The target is the TerB family tellurite resistance protein from a Saprospiraceae bacterium.

Target sequence: MTPYFEMLSESEYQQLKDALALITVYIAGADGSIDKEEMEWAEKVTEIRSYKMTDDLLGFYQELNADFPEKVNTFLKELPTDTNARNAAVESKLAALNPIMAQLDLPVGAHLYKSYITFAHHVAKATGGFLGFFSISPKEKALLGLTMITPIVVEETEEE

Starting minibinder: LPEYNRPFSEIELSYAADHIDEVRKQAEEYARELGIELPEDFDWKDPNQAAFYKFYLEDRYDMQ

A model of the two together, with the target as the first chain:
């Protein structure tokens, strides 16, 4: 656990890391079957973020990258196979992050929230959208808002 | 700019190589939005480096 997350329990911290695998399954499975290209792209994005990220999230992404493919596979086995049931289960697990994220310092919470939103968008773009050449499917677009997670936004405060 | 030497997939590289002018254009647009100067000697004909820089700049822009 990096210093930016020291106010959390190990279980709470693990839940924040697990969110990336949950978002992967949520977006990659939006059309019913799991899209392997989106899963593989999610692994690449996680790896790239473990190499370069905001200072407060770098260690977080390095830790979650260590077992990210295993976490995705575990959730694929544990979550319902029915698409509606799977989506509801993921939405419930992501909503449970709200009280955990509220414990973070505001700048860290805002960066983490934005990292979840941008990650979902990257997964949905996959190989075909990676270079900006294809559009996101309508079903994926409906899920990209991650509306079960309360937005965290930092206003510009420069007086400090 | 960071150095990135991890390979993209053959599909990603083939697509980037076939659209290298557009990859460069997108990277230059993101760099402009971020206020980042791209290296003068950057080899845009290397599809792995071009794909990395385009994605890296896009991710930084999205994280703003």
């Amino acid at each position: 656990m990096t210093p930016y997350f020291e106010m959390l329990s190990e279980s709470e911290y693990q839940q924040l890391k697990d969110a990336l695998a949950l978002i992967t399954v949520y977006i990659a499975g939006a059309d019913g079957s799991i899209d392997k290209e989106e899963m593989e792209w999610a692994e690449k994005v996680t790896e790239i973020r473990s190499y370069k990220m905001t200072d407060d999230l770098l260690g977080f992404y390095q830790e979650l990258n260590a077992d990210f493919p295993e976490k995705v596979n575990t959730f694929l086995k544990e979550l319902p196979t029915d698409t509606n049931a799977r989506n509801a289960a993921v939405e419930s697990k992501l909503a449970a992050l709200n009280p955990i994220m509220a414990q973070l310092d505001l700048p860290v919470g805002a960066h983490l929230y934005k990292s979840y939103i941008t990650f979902a968008h990257h997964v949905a773009k996959a190989t075909g959208g990676f270079l900006g050449f294809f559009s996101i499917s309508p079903k994926e677009k409906a899920l990209l808002g991650l509306t079960m997670i309360t937005p965290i936004v930092v206003e510009e405060t420069e007086e400090e | 700019l960071p150095e990135y030497n991890r390979p993209f997939s053959e599909i990603e590289l083939s697509y980037a190589a076939d659209h290298i002018d557009e990859v460069r254009k997108q990277a230059e647009e993101y760099a402009r939005e971020l206020g980042i100067e791209l290296p003068e000697d950057f080899d845009w004909k290397d599809p792995n480096q071009a794909a990395f820089y385009k994605f890296y700049l896009e991710d930084r822009y999205d994280m703003q």

None of these binders was made or tested, so every structure and every effect on binding is a prediction.

## Step 1: Positions 56 and 59

Tyr56→Trp/Asp59→Asn, in the binder's second helix, is predicted to weaken binding. The pair enlarges an aromatic ring and removes a negative charge. Neither version can be placed reliably on the target, so there are no contacts to explain the result. The starting design remains the reference, the best design so far and the base for the next change.

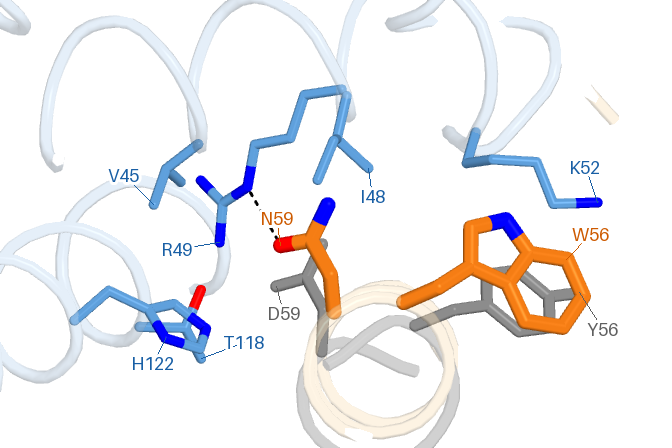
Tyr56→Trp/Asp59→Asn, with old side chains in gray, new ones in orange, and target Val45, Ile48, Arg49, Lys52, Thr118 and His122 in blue. Dashes in these pictures mark polar contacts in a single prediction; some don't hold up in repeat predictions, and the text doesn't count them.

## Step 2: Position 5

Asn5→Phe, in the binder's opening loop, is predicted to strengthen binding greatly. The binder now settles into a definite position, with Phe5 against Glu47, Ile48 and Tyr51 on a target helix. A flat, nonpolar ring probably covers this patch better than a small polar amide can. This design becomes the reference.

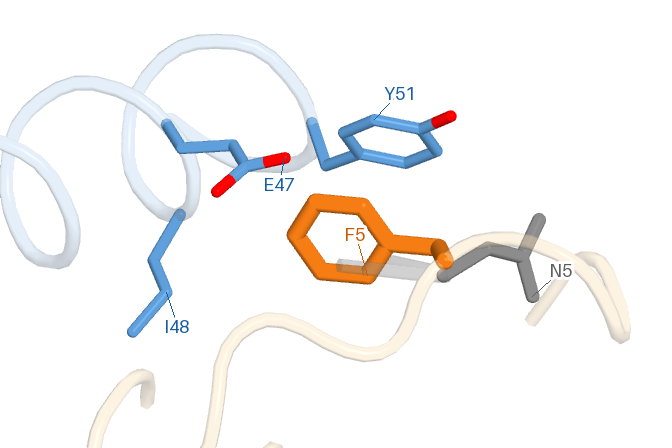
Asn5→Phe beside target Glu47, Ile48 and Tyr51, with the old binder overlaid on the new pose.

## Step 3: Position 64

At the binder's C-terminus, Gln64→Arg is predicted to weaken binding. Both residues hydrogen-bond to target Lys114 through their backbone, while elsewhere binder Tyr15 loses contact with target Phe130. Extra positive charge near a lysine may be unfavorable, though the local contacts show no difference. Gln64 stays.

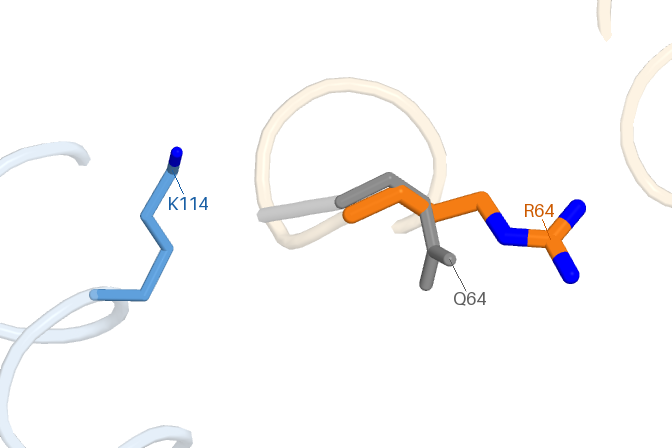
Gln64→Arg next to target Lys114.

## Step 4: Positions 15 and 52

Tyr15→Pro/Phe52→Met, one change in each binder helix, is predicted to weaken binding sharply. Tyr15 rests against target Phe130 and Leu131 and hydrogen-bonds to the latter's backbone, whereas proline only grazes target Gly128, Leu131 and Phe134. Phe52 meets target Ile48, Tyr51 and Lys52, while methionine meets Lys44 and Ile48.

The whole binder shifts, making some new contacts but pulling Phe5 off target Glu47 and Tyr51. Proline's tendency to disrupt helices and the loss of either ring could all contribute. Neither change is kept.

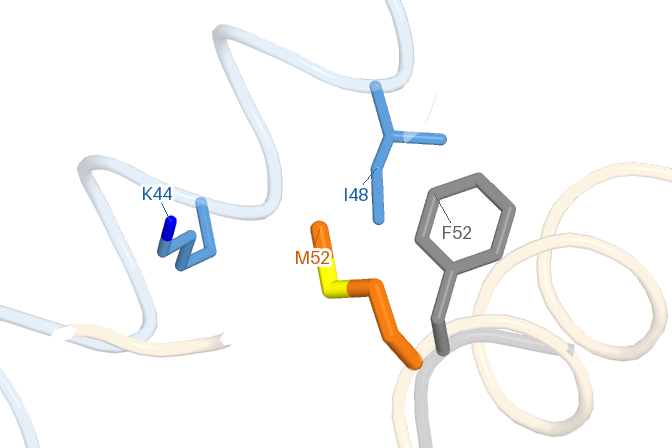
Phe52→Met near target Lys44 and Ile48, with the old binder overlaid on the new pose.

## Step 5: Positions 12 and 59

Glu12→Ser/Asp59→Glu is predicted to weaken binding severely, and the binder's placement becomes uncertain. In the reference, Glu12 on the first helix forms a salt bridge with target Lys44, hydrogen-bonds to Thr127, and lies against Trp41 and Phe130. Binder Asp59 pairs with target Arg49 and hydrogen-bonds to His122.

Serine lacks the reach and charge of Glu12, while glutamate at 59 holds its charge one carbon farther out. Either could upset these polar contacts, and both are dropped.

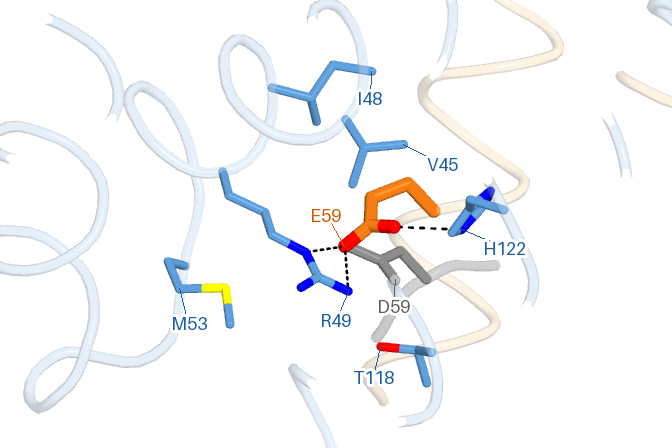
Asp59→Glu among target Val45, Ile48, Arg49, Met53, Thr118 and His122.

## Step 6: Position 59

On its own, Asp59→Gln is predicted to weaken binding greatly. The salt bridge with target Arg49 becomes a hydrogen bond, and the hydrogen bond to His122 becomes simple packing. Binder Glu58 and Asp62 pick up contacts, but Pro7 and Phe8 leave target Ile48, and binder Glu12 no longer lies against target Trp41.

The site seems to want both a negative charge and a short side chain, which also fits the earlier asparagine and glutamate variants. Asp59 stays.

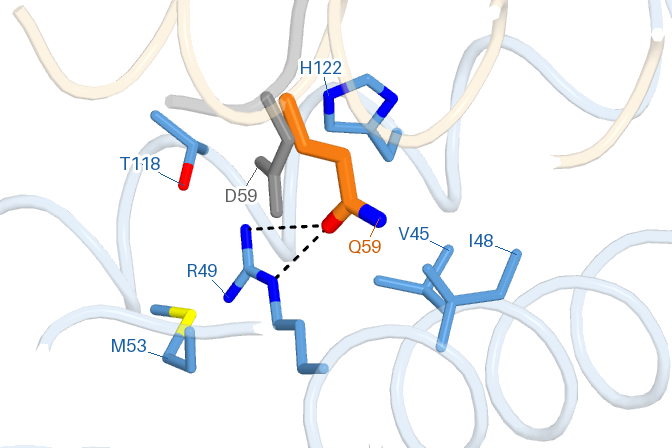
Asp59→Gln with target Val45, Ile48, Arg49, Met53, Thr118 and His122.

## Step 7: Positions 55 and 63

Phe55→Tyr/Met63→Ala, both in the second helix, is predicted to weaken binding substantially and leaves no dependable model of the complex. Phe55 normally sits among target Trp41, Val45, Ile48 and His122, and binder Met63 touches target Met53 and Ser115. A hydroxyl may be hard to bury in the first site, and alanine may leave a gap in the second. This step cannot separate the two, and the reference stands.

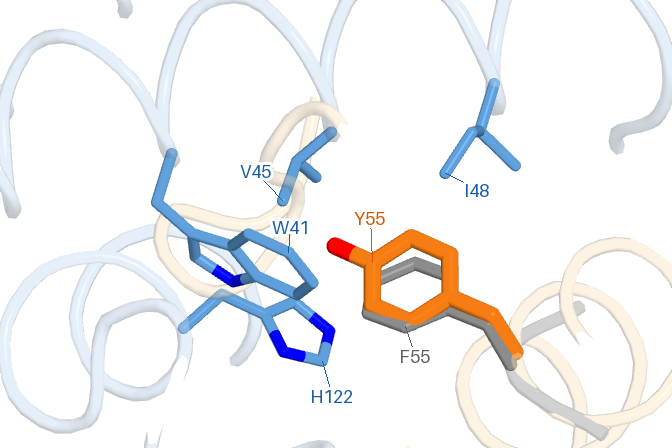
Phe55→Tyr overlaid on the earlier pose, among target Trp41, Val45, Ile48 and His122.

## Step 8: Position 5

Phe5→Thr is predicted to weaken binding by a wide margin. Without the ring against target Glu47, Ile48 and Tyr51, the binder has no well-defined position. Threonine, like the original asparagine, is probably too small and polar to cover the patch. The reference keeps Phe5.

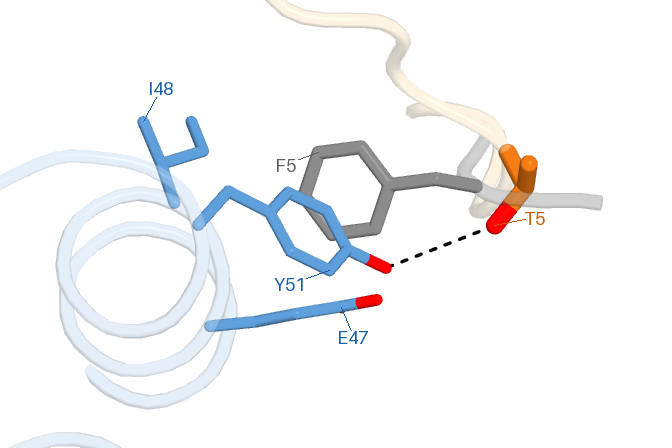
Phe5→Thr beside target Glu47, Ile48 and Tyr51.

## Step 9: Position 2

Near the binder's N-terminus, Pro2→Arg is predicted to weaken binding markedly. Proline rests against target Tyr51, which arginine only brushes, and binder Lys54 also loses its packing with target Phe130. A compact, rigid ring may suit the tyrosine better than a long, flexible, charged chain. Pro2 is retained.

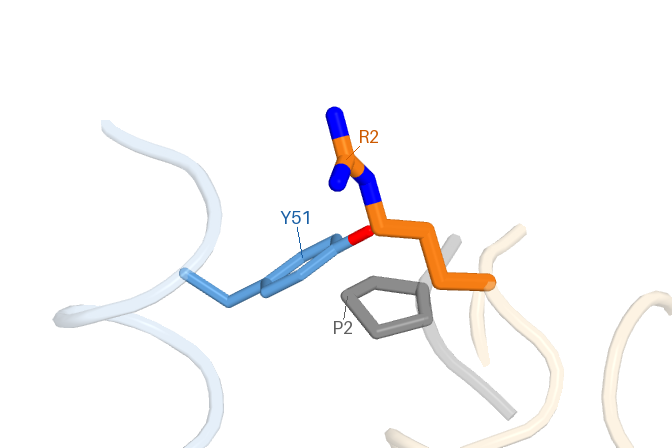
Pro2→Arg near target Tyr51.

## Step 10: Position 60

Arg60→Asn, in the second helix, is predicted to weaken binding greatly. Arginine lies against Thr54 in a target loop, while the asparagine variant cannot be positioned with confidence. The shorter side chain may not reach that loop, and asparagine is also less favorable in a helix. Arg60 stays.

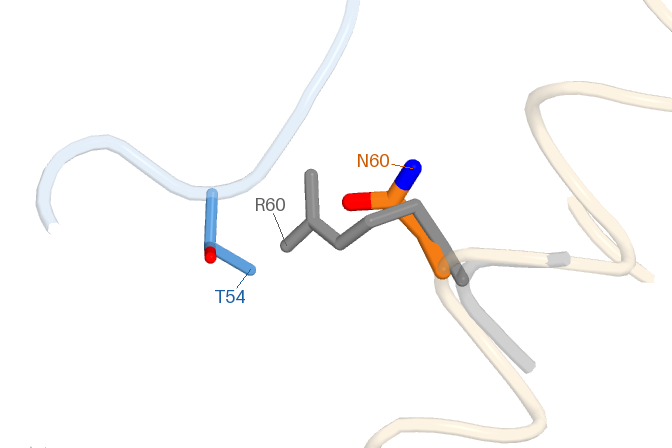
Arg60→Asn next to target Thr54.

## Step 11: Positions 55 and 59

Together, the changes Phe55→Trp/Asp59→Phe are predicted to weaken binding severely, and no clear binding arrangement emerges. Tryptophan may crowd the space Phe55 fills between target Trp41, Val45, Ile48 and His122. Phenylalanine at 59 can reproduce neither the salt bridge to target Arg49 nor the hydrogen bond to His122. Either could be responsible, and neither is carried forward.

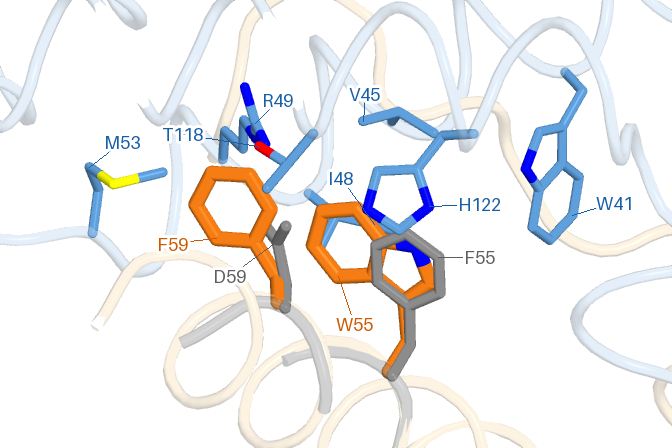
Phe55→Trp/Asp59→Phe overlaid on the earlier pose, with target Trp41, Val45, Ile48, Arg49, Met53, Thr118 and His122.

## Step 12: Positions 56 and 63

Tyr56→Leu/Met63→Ala is predicted to weaken binding sharply, again leaving the placement unresolved. In the reference, Tyr56 lies along target Lys52, and binder Met63 meets target Met53 and Ser115. Both replacements are smaller, so lost packing is a plausible cause, though their shares are unknown. The reference is unchanged.

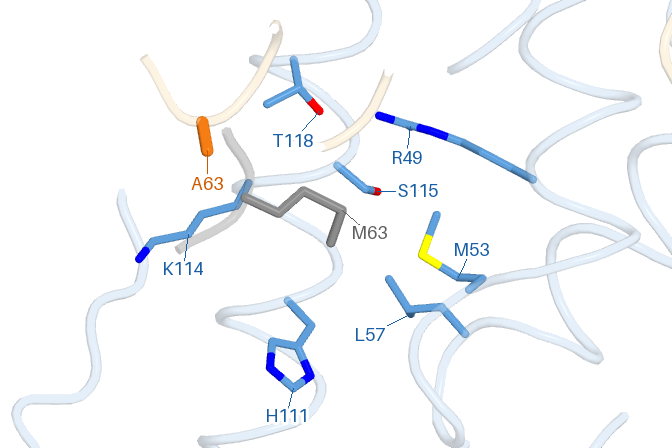
Met63→Ala overlaid on the earlier pose, with target Arg49, Met53, Leu57, His111, Lys114, Ser115 and Thr118.

## Step 13: Position 42

Phe42→Leu, in the loop between the binder's helices, is predicted to strengthen binding. Neither residue touches the target consistently, and elsewhere binder Tyr53 loses contact with target Lys52. The contacts do not explain the gain, which might arise within the binder's own fold. Leu42 joins the reference.

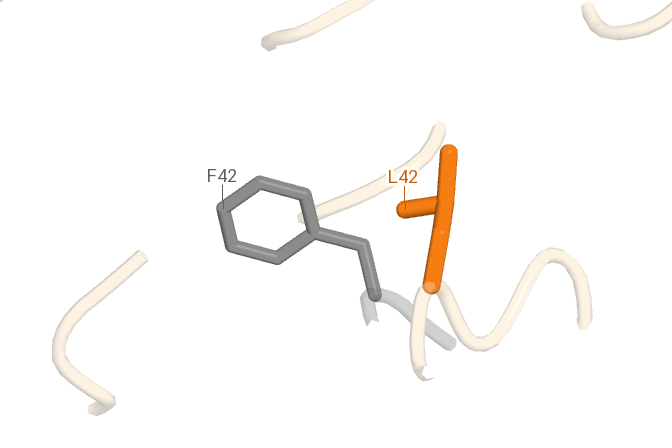
Phe42→Leu, with no target residue close enough to be drawn.

## Step 14: Positions 7 and 26

Pro7→Lys/Gln26→Glu is predicted to strengthen binding. In the opening loop, position 7 trades packing against target Ile48 for a salt bridge with Glu47. Binder Phe5 also reaches target Lys44, while binder Pro2 leaves target Tyr51. Position 26, in the first helix, has no lasting target contact before or after.

The new charge pair is an appealing explanation, but neither change is tried alone. Both enter the reference.

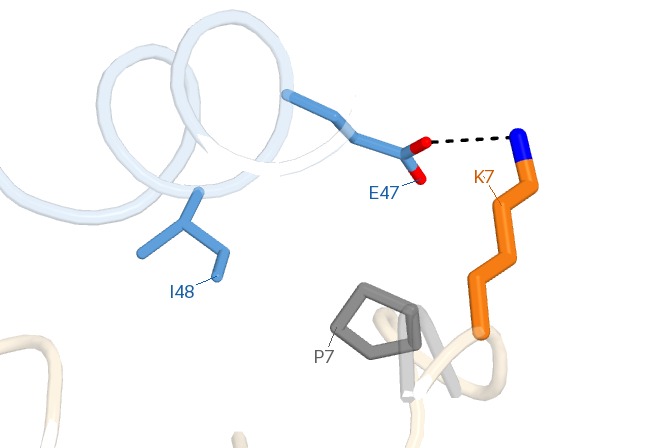
Pro7→Lys beside target Glu47 and Ile48.

## Step 15: Position 52

Adding a hydroxyl with Phe52→Tyr is predicted to weaken binding greatly. The ring keeps target Ile48 and Lys52 but loses Tyr51. Although binder Phe8 gains contact with target Trp41, binder Ile11 leaves target Leu131, and the salt bridges from Lys7 and Glu12 to target Glu47 and Lys44 disappear. Accommodating the hydroxyl seems to disturb the wider interface. Phe52 stays.

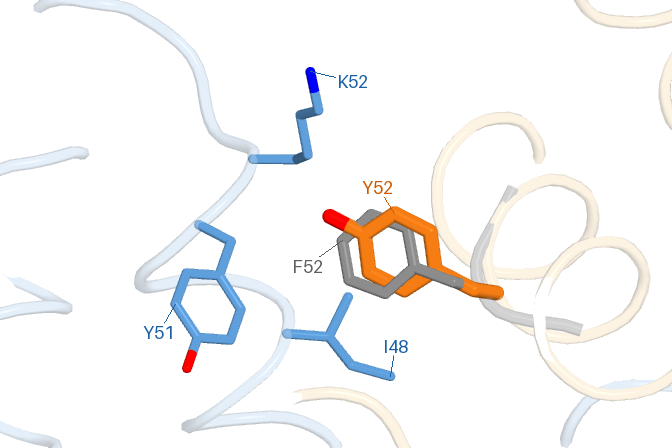
Phe52→Tyr among target Ile48, Tyr51 and Lys52.

## Step 16: Position 5

Phe5→Trp is predicted to weaken binding substantially. Phenylalanine touches target Lys44, Glu47, Ile48 and Tyr51, but tryptophan finds no stable contact, and binder Phe52 also loses target Tyr51. Alongside asparagine and threonine, this suggests that the patch needs a nonpolar group of a particular size, which the double ring exceeds. The change is discarded.

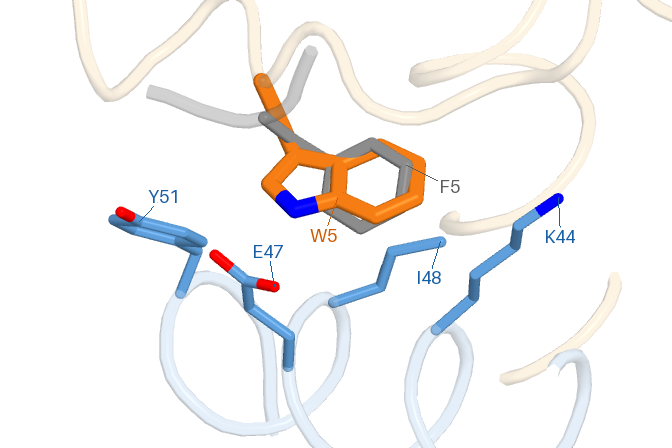
Phe5→Trp with target Lys44, Glu47, Ile48 and Tyr51.

## Step 17: Position 63

Met63→Ala alone is predicted to weaken binding severely. In the current reference, methionine spans target Met53, His111, Lys114 and Ser115. With alanine the binder has no reliable placement, probably because a methyl group cannot fill that space. This change could therefore account for steps 7 and 12, leaving the effects of Phe55→Tyr and Tyr56→Leu unknown. Met63 stays.

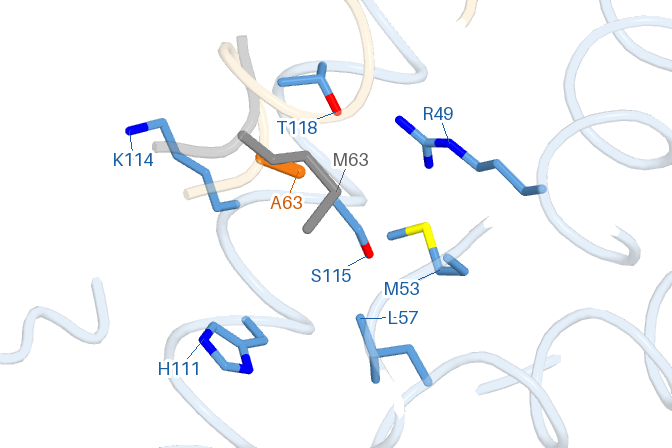
Met63→Ala among target Arg49, Met53, Leu57, His111, Lys114, Ser115 and Thr118.

## The resulting design

The best design is the reference from step 14, carrying Asn5→Phe/Pro7→Lys/Gln26→Glu/Phe42→Leu. Its interface is modelled with confidence, and it is predicted to bind far more strongly than the starting design.

Final sequence: LPEYFRKFSEIELSYAADHIDEVRKEAEEYARELGIELPEDLDWKDPNQAAFYKFYLEDRYDMQ

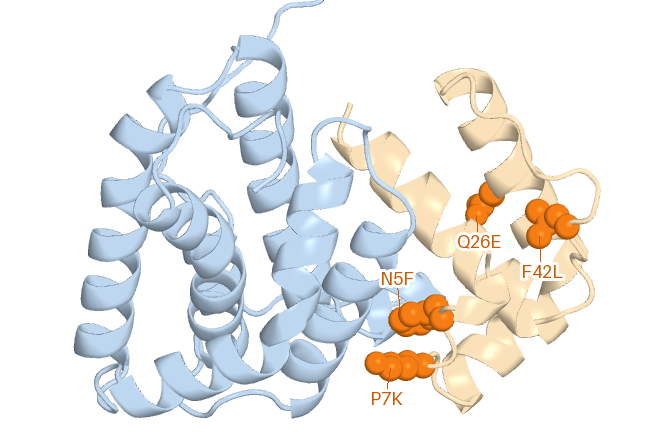
The final complex, with the target in pale blue, the binder in pale orange, and side chains that differ from the start as orange spheres.

## What this target wants

The predictions favor a binder that covers the target surface from Trp41 to Lys52 with phenylalanines. Binder Phe5, Phe8, Phe52 and Phe55 all converge on target Ile48. The fit looks selective: smaller polar residues and tryptophan are disfavored at position 5, as is tyrosine at 52. The case for Phe55 is less direct, since it is only changed in pairs.

Around these rings, the models favor matched charges. Binder Asp59 offers a short acidic side chain to target Arg49 and His122, and a neutral amide is a poor substitute. Binder Glu12 and Lys7 pair with target Lys44 and Glu47, though neither contribution is isolated.

Toward the edges, binder Ile11, Tyr15, Ala51 and Lys54 cover target Phe130 and Leu131, while the long side chains of binder Arg60 and Met63 reach the target's Met53 loop and, for Met63, the helix carrying Ser115. The predictions argue against shortening those two, or placing arginine at 2 or 64. Away from the interface, they favor leucine over phenylalanine at binder position 42.